The target is L-threonylcarbamoyladenylate synthase from Bacteroidales, an enzyme that makes a precursor for tRNA modification. The binding site combines an exposed strand near the C-terminus with a neighboring helix and loop, offering backbone hydrogen bonds, hydrophobic side chains and several arginines.

Target sequence: MVDRKDIQAAVDTLRKGGVIVYPTDTVWGIGCDATDSAAVRKIFEIKRRADSKALITLLGSVSELERWIDDVPEVAFELIEASVRPVTIVYDRPHGFAPELLAEDGSAAVRVTTEEWSAALCRLFRKPIVSTSANISGAAAPACFNDISSEILDSADYVATSRRDEAPEAKPSSVIKLGHGGLIRIIRE

Starting minibinder, 65 residues: MKIFDFTKEEFKKLAEKGNRLKLVLEFVFDFGNEKSFKKIKKLISEDISDEEFTKEVEEIKKEAQ

Folding the sequences together gives this model.
Amino acid sequence: MVDRKDIQAAVDTLRKGGVIVYPTDTVWGIGCDATDSAAVRKIFEIKRRADSKALITLLGSVSELERWIDDVPEVAFELIEASVRPVTIVYDRPHGFAPELLAEDGSAAVRVTTEEWSAALCRLFRKPIVSTSANISGAAAPACFNDISSEILDSADYVATSRRDEAPEAKPSSVIKLGHGGLIRIIRE
Amino acid sequence: MKIFDFTKEEFKKLAEKGNRLKLVLEFVFDFGNEKSFKKIKKLISEDISDEEFTKEVEEIKKEAQ
């Protein structure tokens, strides 16, 4: 059961163009409204991330994919259904996303979260939410809330209060890139 | 970083049959390496039952460990 006040405070912050630190289906993330270019640029500044590497965007349900992705490939639904782990899929035809989130070829990396807190956040906000690990670029991703630096926490407009007491967990990486020309590429880091 | 490529045809065959896609994804995420993945690729195109497919994937997992 999720803390509705925590979710609402995070949503209110997102609606104002703010930056949040929040738990996800992978690691604790720092994020913002994925449709808001100014907010996305704040994320790059906070992380000291100058490169063009695509950030990951969260949605709260599979049904939301078709609102934000044109011509969702049938394979995407099958991959999400078949995987028991968090899976990030790179889609060719996103729309409505801030341009800073797109790769050079116009694609966007999207994960549908089934983790209760982050899924509830995404569903209440009703728009895609940026997710990147809550650390300065080049530092290790946090294994738990207590690993998040004060610099990151101080830069956020809201820091979620849920799930702060969870023990560190090892987390497998699962990124699936749907290749141009029909190739399906699974990348394991 | 490890990369595991499927053609559209290979993926389609996995997705047509029961739990094959799930089984192969679990293999790739937990056990995959270049040598064992080549064996998985050969298996995808074989005309075998789901029980035989599962058995063969388990054998390949053992060899990869």

The binder's N-terminal strand pairs with the target strand at Ile184, Ile186 and Arg188. Its first two helices cover the target's Val75, Leu79 and Ala82, and binder Asp5 and Asp30 form salt bridges with target Arg185 and Arg85, respectively. All structures and changes in binding described here come from computation, not experiment. Each trial modifies the parent, meaning the best design so far.

## Trial 1: The N-terminus

Met1Ser and Lys2Leu together outperform the starting design in silico and are kept. Binder Ser1 gives up the methionine's packing against target Ile187. Leu2 preserves the backbone hydrogen bond to target Arg188 and rests against that residue, where lysine had placed a second positive charge. Relief of repulsion may contribute in this setting, although the two edits are not tested separately.

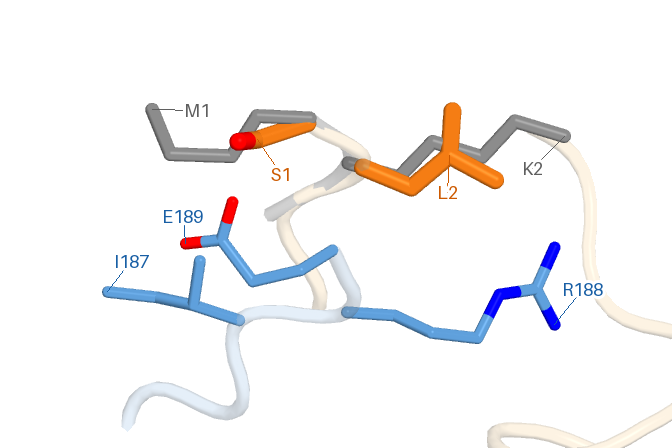
Met1Ser and Lys2Leu beside target Ile187, Arg188 and Glu189, with old side chains in gray, new ones in orange and target residues in blue. Throughout, dashed lines are the polar contacts of just the one model drawn; the description keeps to bonds found in a majority of the models.

## Trial 2: Positions 6 and 21

The pair Phe6Arg and Leu21Phe is expected to hurt binding, so the parent stays. On the binder strand, Arg6 retains the backbone bond to target Ile184 but loses the ring's contact with Ile186. In the second helix, Phe21 adds target Leu79 to its contacts with Glu78 and Ala82, while binder Leu25 loses target Ser83. A charge beside hydrophobic residues, or crowding by the new ring, could be responsible.

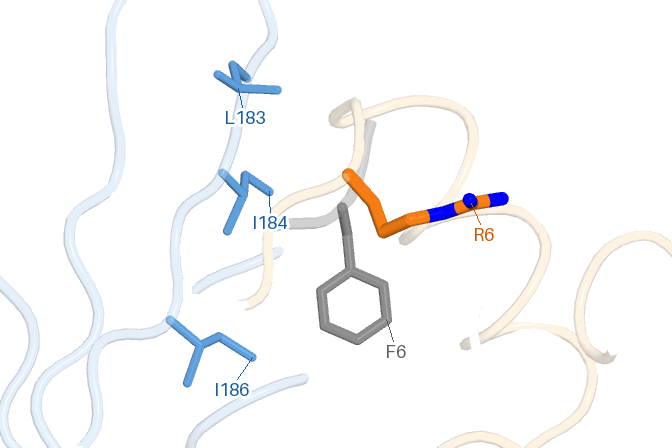
Phe6Arg with target Leu183, Ile184 and Ile186.

## Trial 3: From strand to first helix

With Phe6Leu, Lys8Val and Phe11Val, the design comes out ahead in the prediction and becomes the parent. Binder Val8 keeps the backbone bond to target Gly182 and adds packing against Val75 and Ile184. Val11 still reaches the target's Val75, Leu79 and Ile184, and binder Ala15 takes over the contact with target Glu78. Leu6 maintains strand pairing without packing on target Ile186. Compact aliphatic groups seem to suit this hydrophobic patch, but no single edit can be credited.

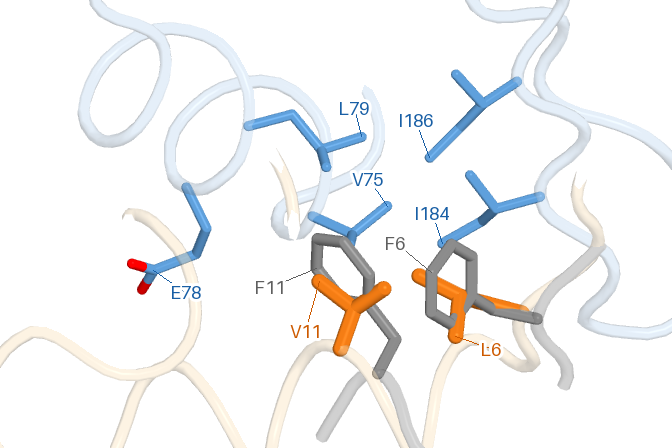
Phe11Val and Phe6Leu among target Val75, Glu78, Leu79, Ile184 and Ile186.

## Trial 4: Along the second helix

Leu21Ile with Phe29Glu is predicted to destabilize the complex and is dropped. Binder Ile21 touches the same target residues as leucine. Glu29 gains a salt bridge to target Arg85 and hydrogen bonds to Ser83 and Ser174, but loses the packing on Ile186 and the bond from its backbone to Arg188. Binder Val11 and Ala15 also lose contacts with the target helix. The new polar interactions may not repay the cost of removing water from a carboxylate and uncovering hydrophobic surface.

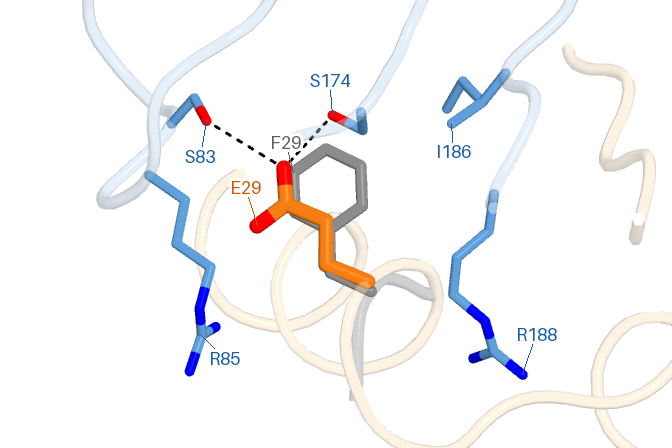
Phe29Glu with target Ser83, Arg85, Ser174, Ile186 and Arg188.

## Trial 5: Positions 8, 11 and 25

Val8Ala, Val11Ala and Leu25Ile underperform by a wide margin in silico, and none is retained. Binder Ala8 loses target Val75, Ile184 and the backbone bond to Gly182, while Ala11 keeps only target Ile184. Ile25 still meets target Leu79 but trades Ala82 and Ser83 for Ile176 and Ile186. The alanines probably leave the patch underfilled, and the altered branching at position 25 may add to the loss.

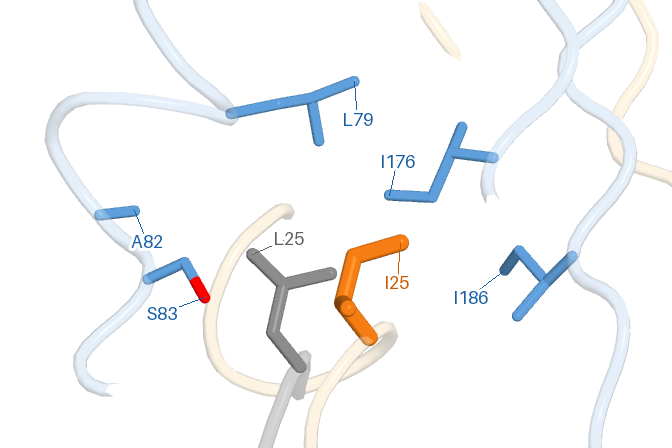
Leu25Ile with target Leu79, Ala82, Ser83, Ile176 and Ile186.

## Trial 6: Strand, loop and fourth helix

The combination of Ile3Thr, Gly32Ala and Thr54Ala is expected to help, and it is carried forward. Binder Thr3, a residue type well suited to strands, keeps the contact with target Arg185 and adds Ile187. Ser1 now lies against target Glu189, although Leu2 no longer packs against target Arg188. Ala32 makes the same backbone bond to that arginine as glycine does, and position 54 has no lasting target contact. Better strand packing or a stiffer loop could explain the gain.

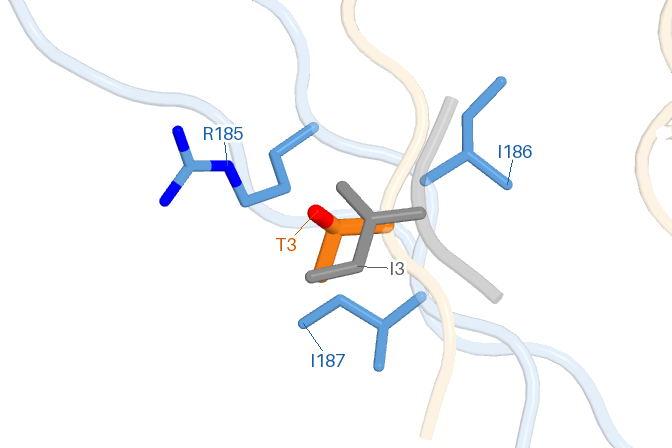
Ile3Thr beside target Arg185, Ile186 and Ile187.

## Trial 7: Positions 17, 31 and 56

Lys17Arg, Phe31Val and Glu56Arg leave predicted binding about the same, and the parent stands. Binder positions 17 and 56 make no persistent contact before or after, and either side chain at 31 only grazes target Arg188.

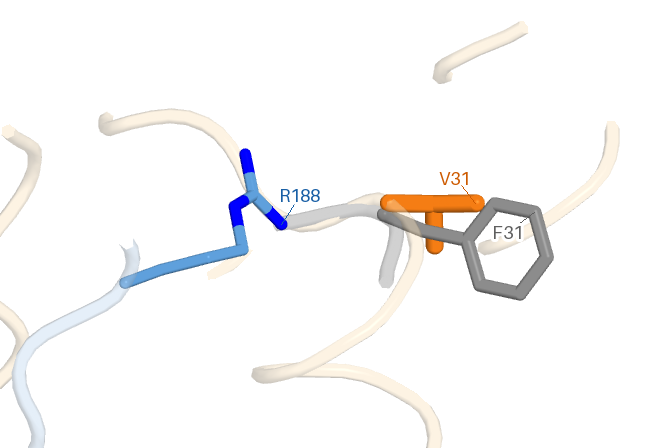
Phe31Val near target Arg188.

## Trial 8: Positions 1, 25 and 29

A variant carrying Ser1Ala, Leu25Ile and Phe29Arg comes out behind in the prediction and is set aside. Binder Ala1 loosens the contact with target Glu189, and Ile25 keeps target Ala82 but loses Leu79 and Ser83. Arg29 forms hydrogen bonds to target Ser174 and the backbone of Arg85, Pro86 and Pro172, yet it leaves Ile186 and brings a like charge near Arg85. As in trial 4, polar bonds appear to be a poor exchange for the ring's packing, though the accompanying edits may share the blame.

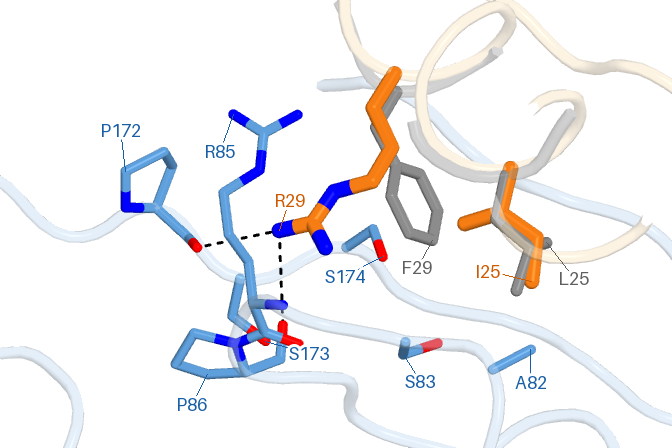
Phe29Arg and Leu25Ile with target residues including Ala82, Ser83, Arg85, Pro86, Pro172 and Ser174.

## Trial 9: Positions 23, 28 and 51

Leu23Ile, Val28Ile and Glu51Ala are roughly neutral in silico and are not adopted. Like valine, binder Ile28 rests on target Ile186 and bonds through its backbone to Arg188, so the extra carbon finds no new partner. The other two positions lie outside the interface.

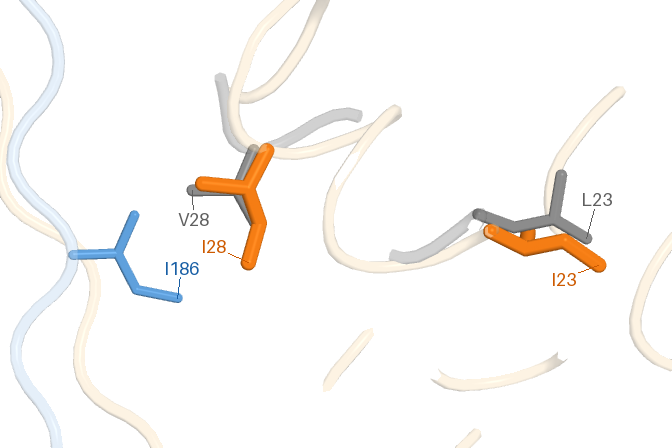
Val28Ile and Leu23Ile, shown with target Ile186.

## Trial 10: Positions 28, 31 and 42

Combining Val28Ile, Phe31Val and Lys42Ala makes little difference to the prediction, so the parent remains. Binder positions 28 and 31 meet target Ile186 and Arg188 as before, and position 42, in the third helix, has no regular contact to lose.

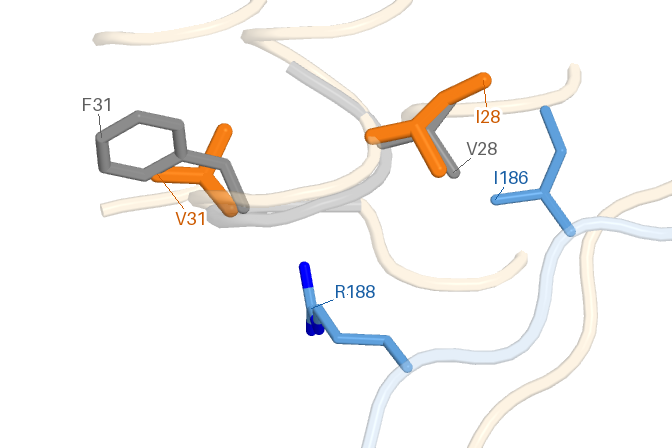
Val28Ile and Phe31Val with target Ile186 and Arg188.

## Trial 11: Positions 22, 24 and 36

Lys22Arg, Val24Ala and Ser36Thr are expected neither to help nor to hurt, and are left out. Binder Arg22 lies against target Val84 just as lysine does, plausibly because both have a long aliphatic stem. Positions 24 and 36 do not steadily engage the target.

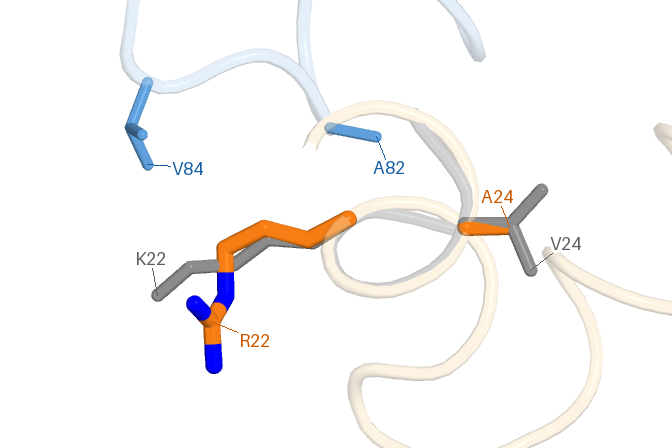
Lys22Arg and Val24Ala with target Ala82 and Val84.

## Trial 12: Positions 4, 11 and 32

Together, Phe4Met, Val11Trp and Ala32Glu are predicted to destabilize the complex severely, and they are discarded. Each new binder residue gains something from the target: Met4 packs against Ile186, Trp11 reaches Val75, and Glu32 replaces a backbone bond to Arg188 with a salt bridge. Elsewhere, however, binder Val8 loses target Ile184, and binder Lys22 and Glu26 both lose target Val84. One reading is that the bulky indole displaces the helices, so that local gains come at the expense of the overall fit.

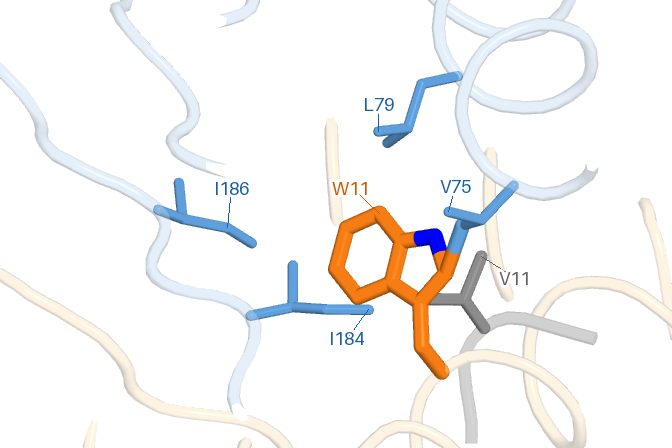
Val11Trp among target Val75, Leu79, Ile184 and Ile186.

## Trial 13: Positions 1, 2 and 6

Ser1Met, Leu2Lys and Leu6Phe restore three starting residues and come out about level in the prediction, leaving the parent in place. Binder Met1 returns from target Glu189 to Ile187, Lys2 again sits near the charge of target Arg188, and Phe6 regains target Ile186. Strand pairing persists throughout. Either opposing effects cancel, or the benefit seen in trial 1 depends on the surrounding sequence; the contacts do not settle which.

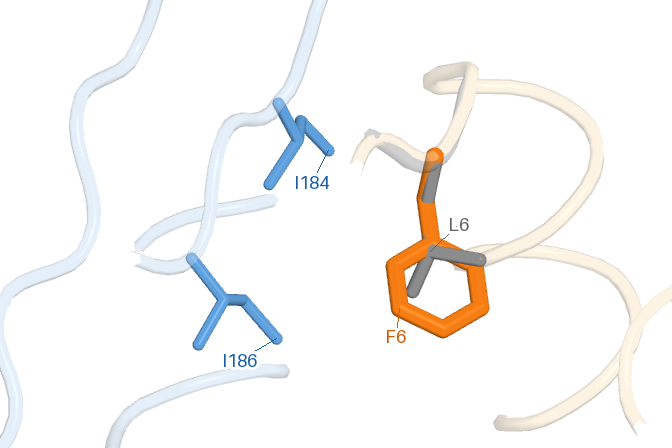
Leu6Phe beside target Ile184 and Ile186.

## Trial 14: The end of the second helix

Val28Ile and Phe31Val alone perform much like the parent in silico and are not kept. Contacts with target Ile186 and Arg188 are unchanged. Comparison with trial 10 suggests that Lys42Ala has little effect of its own.

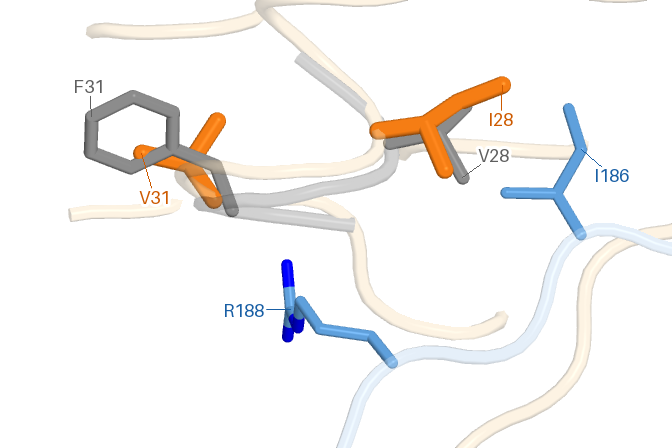
Val28Ile and Phe31Val near target Ile186 and Arg188.

## Trial 15: Positions 6 and 31

Leu6Tyr with Phe31Arg underperforms in silico, so the parent is retained. Binder Tyr6 keeps the backbone bond to target Ile184 and touches Ile186, as phenylalanine does, while Arg31 only brushes target Arg188. Binder Leu21 and Leu25 lose target Leu79 and Ser83, respectively. Since phenylalanine is tolerated at position 6, the added hydroxyl or the new positive charge at 31 is a likelier cause than the ring itself.

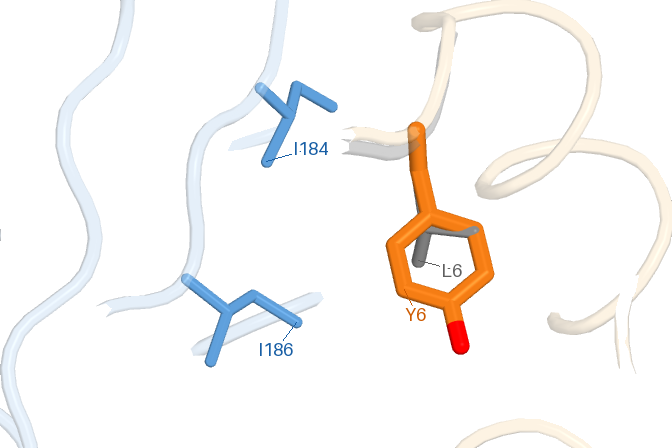
Leu6Tyr beside target Ile184 and Ile186.

## Trial 16: Two lysines

Lys22Arg and Lys55Arg produce no appreciable change in predicted binding and are not carried forward. Binder Arg22 again preserves the contact with target Val84, and position 55 stays out of the interface.

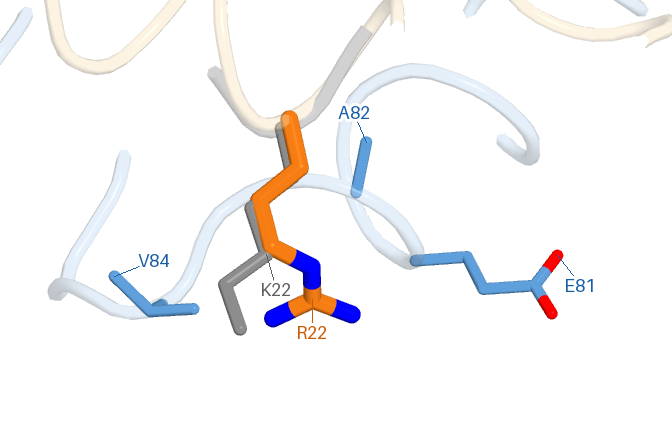
Lys22Arg with target Glu81, Ala82 and Val84.

## What the target favors

The best design is the parent established in trial 6, which comes out far ahead of the start in the prediction. It carries Met1Ser, Lys2Leu, Ile3Thr, Phe6Leu, Lys8Val, Phe11Val, Gly32Ala and Thr54Ala.

Final sequence: SLTFDLTVEEVKKLAEKGNRLKLVLEFVFDFANEKSFKKIKKLISEDISDEEFAKEVEEIKKEAQ

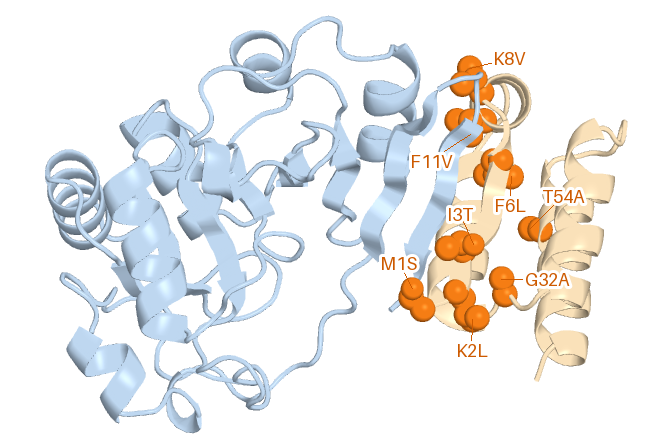
The final complex, with the target in pale blue, the binder in pale orange and side chains that differ from the start as orange spheres.

The predictions favor a binder that pairs with the target strand and covers the adjacent hydrophobic surface with closely fitting side chains. Binder positions 2, 4, 6 and 8 supply backbone bonds to target Arg188, Ile186, Ile184 and Gly182. The preferred packing uses valines at 8 and 11, leucines at 21 and 25 against the target helix, and phenylalanine at 29 against target Arg85, Ser174 and Ile186. Position 6 accepts leucine or phenylalanine, 28 valine or isoleucine, and 22 lysine or arginine. Binder Asp5 and Asp30 complement target arginines, though neither is varied.

Because the edits come in groups, the cautions are inferences. The predictions disfavor designs that shrink positions 8 and 11 to alanine, or that introduce tryptophan at 11, isoleucine at 25, arginine or tyrosine at 6, or either charge at 29. At this site, extra hydrogen bonds and salt bridges are not expected to compensate for disturbed hydrophobic packing.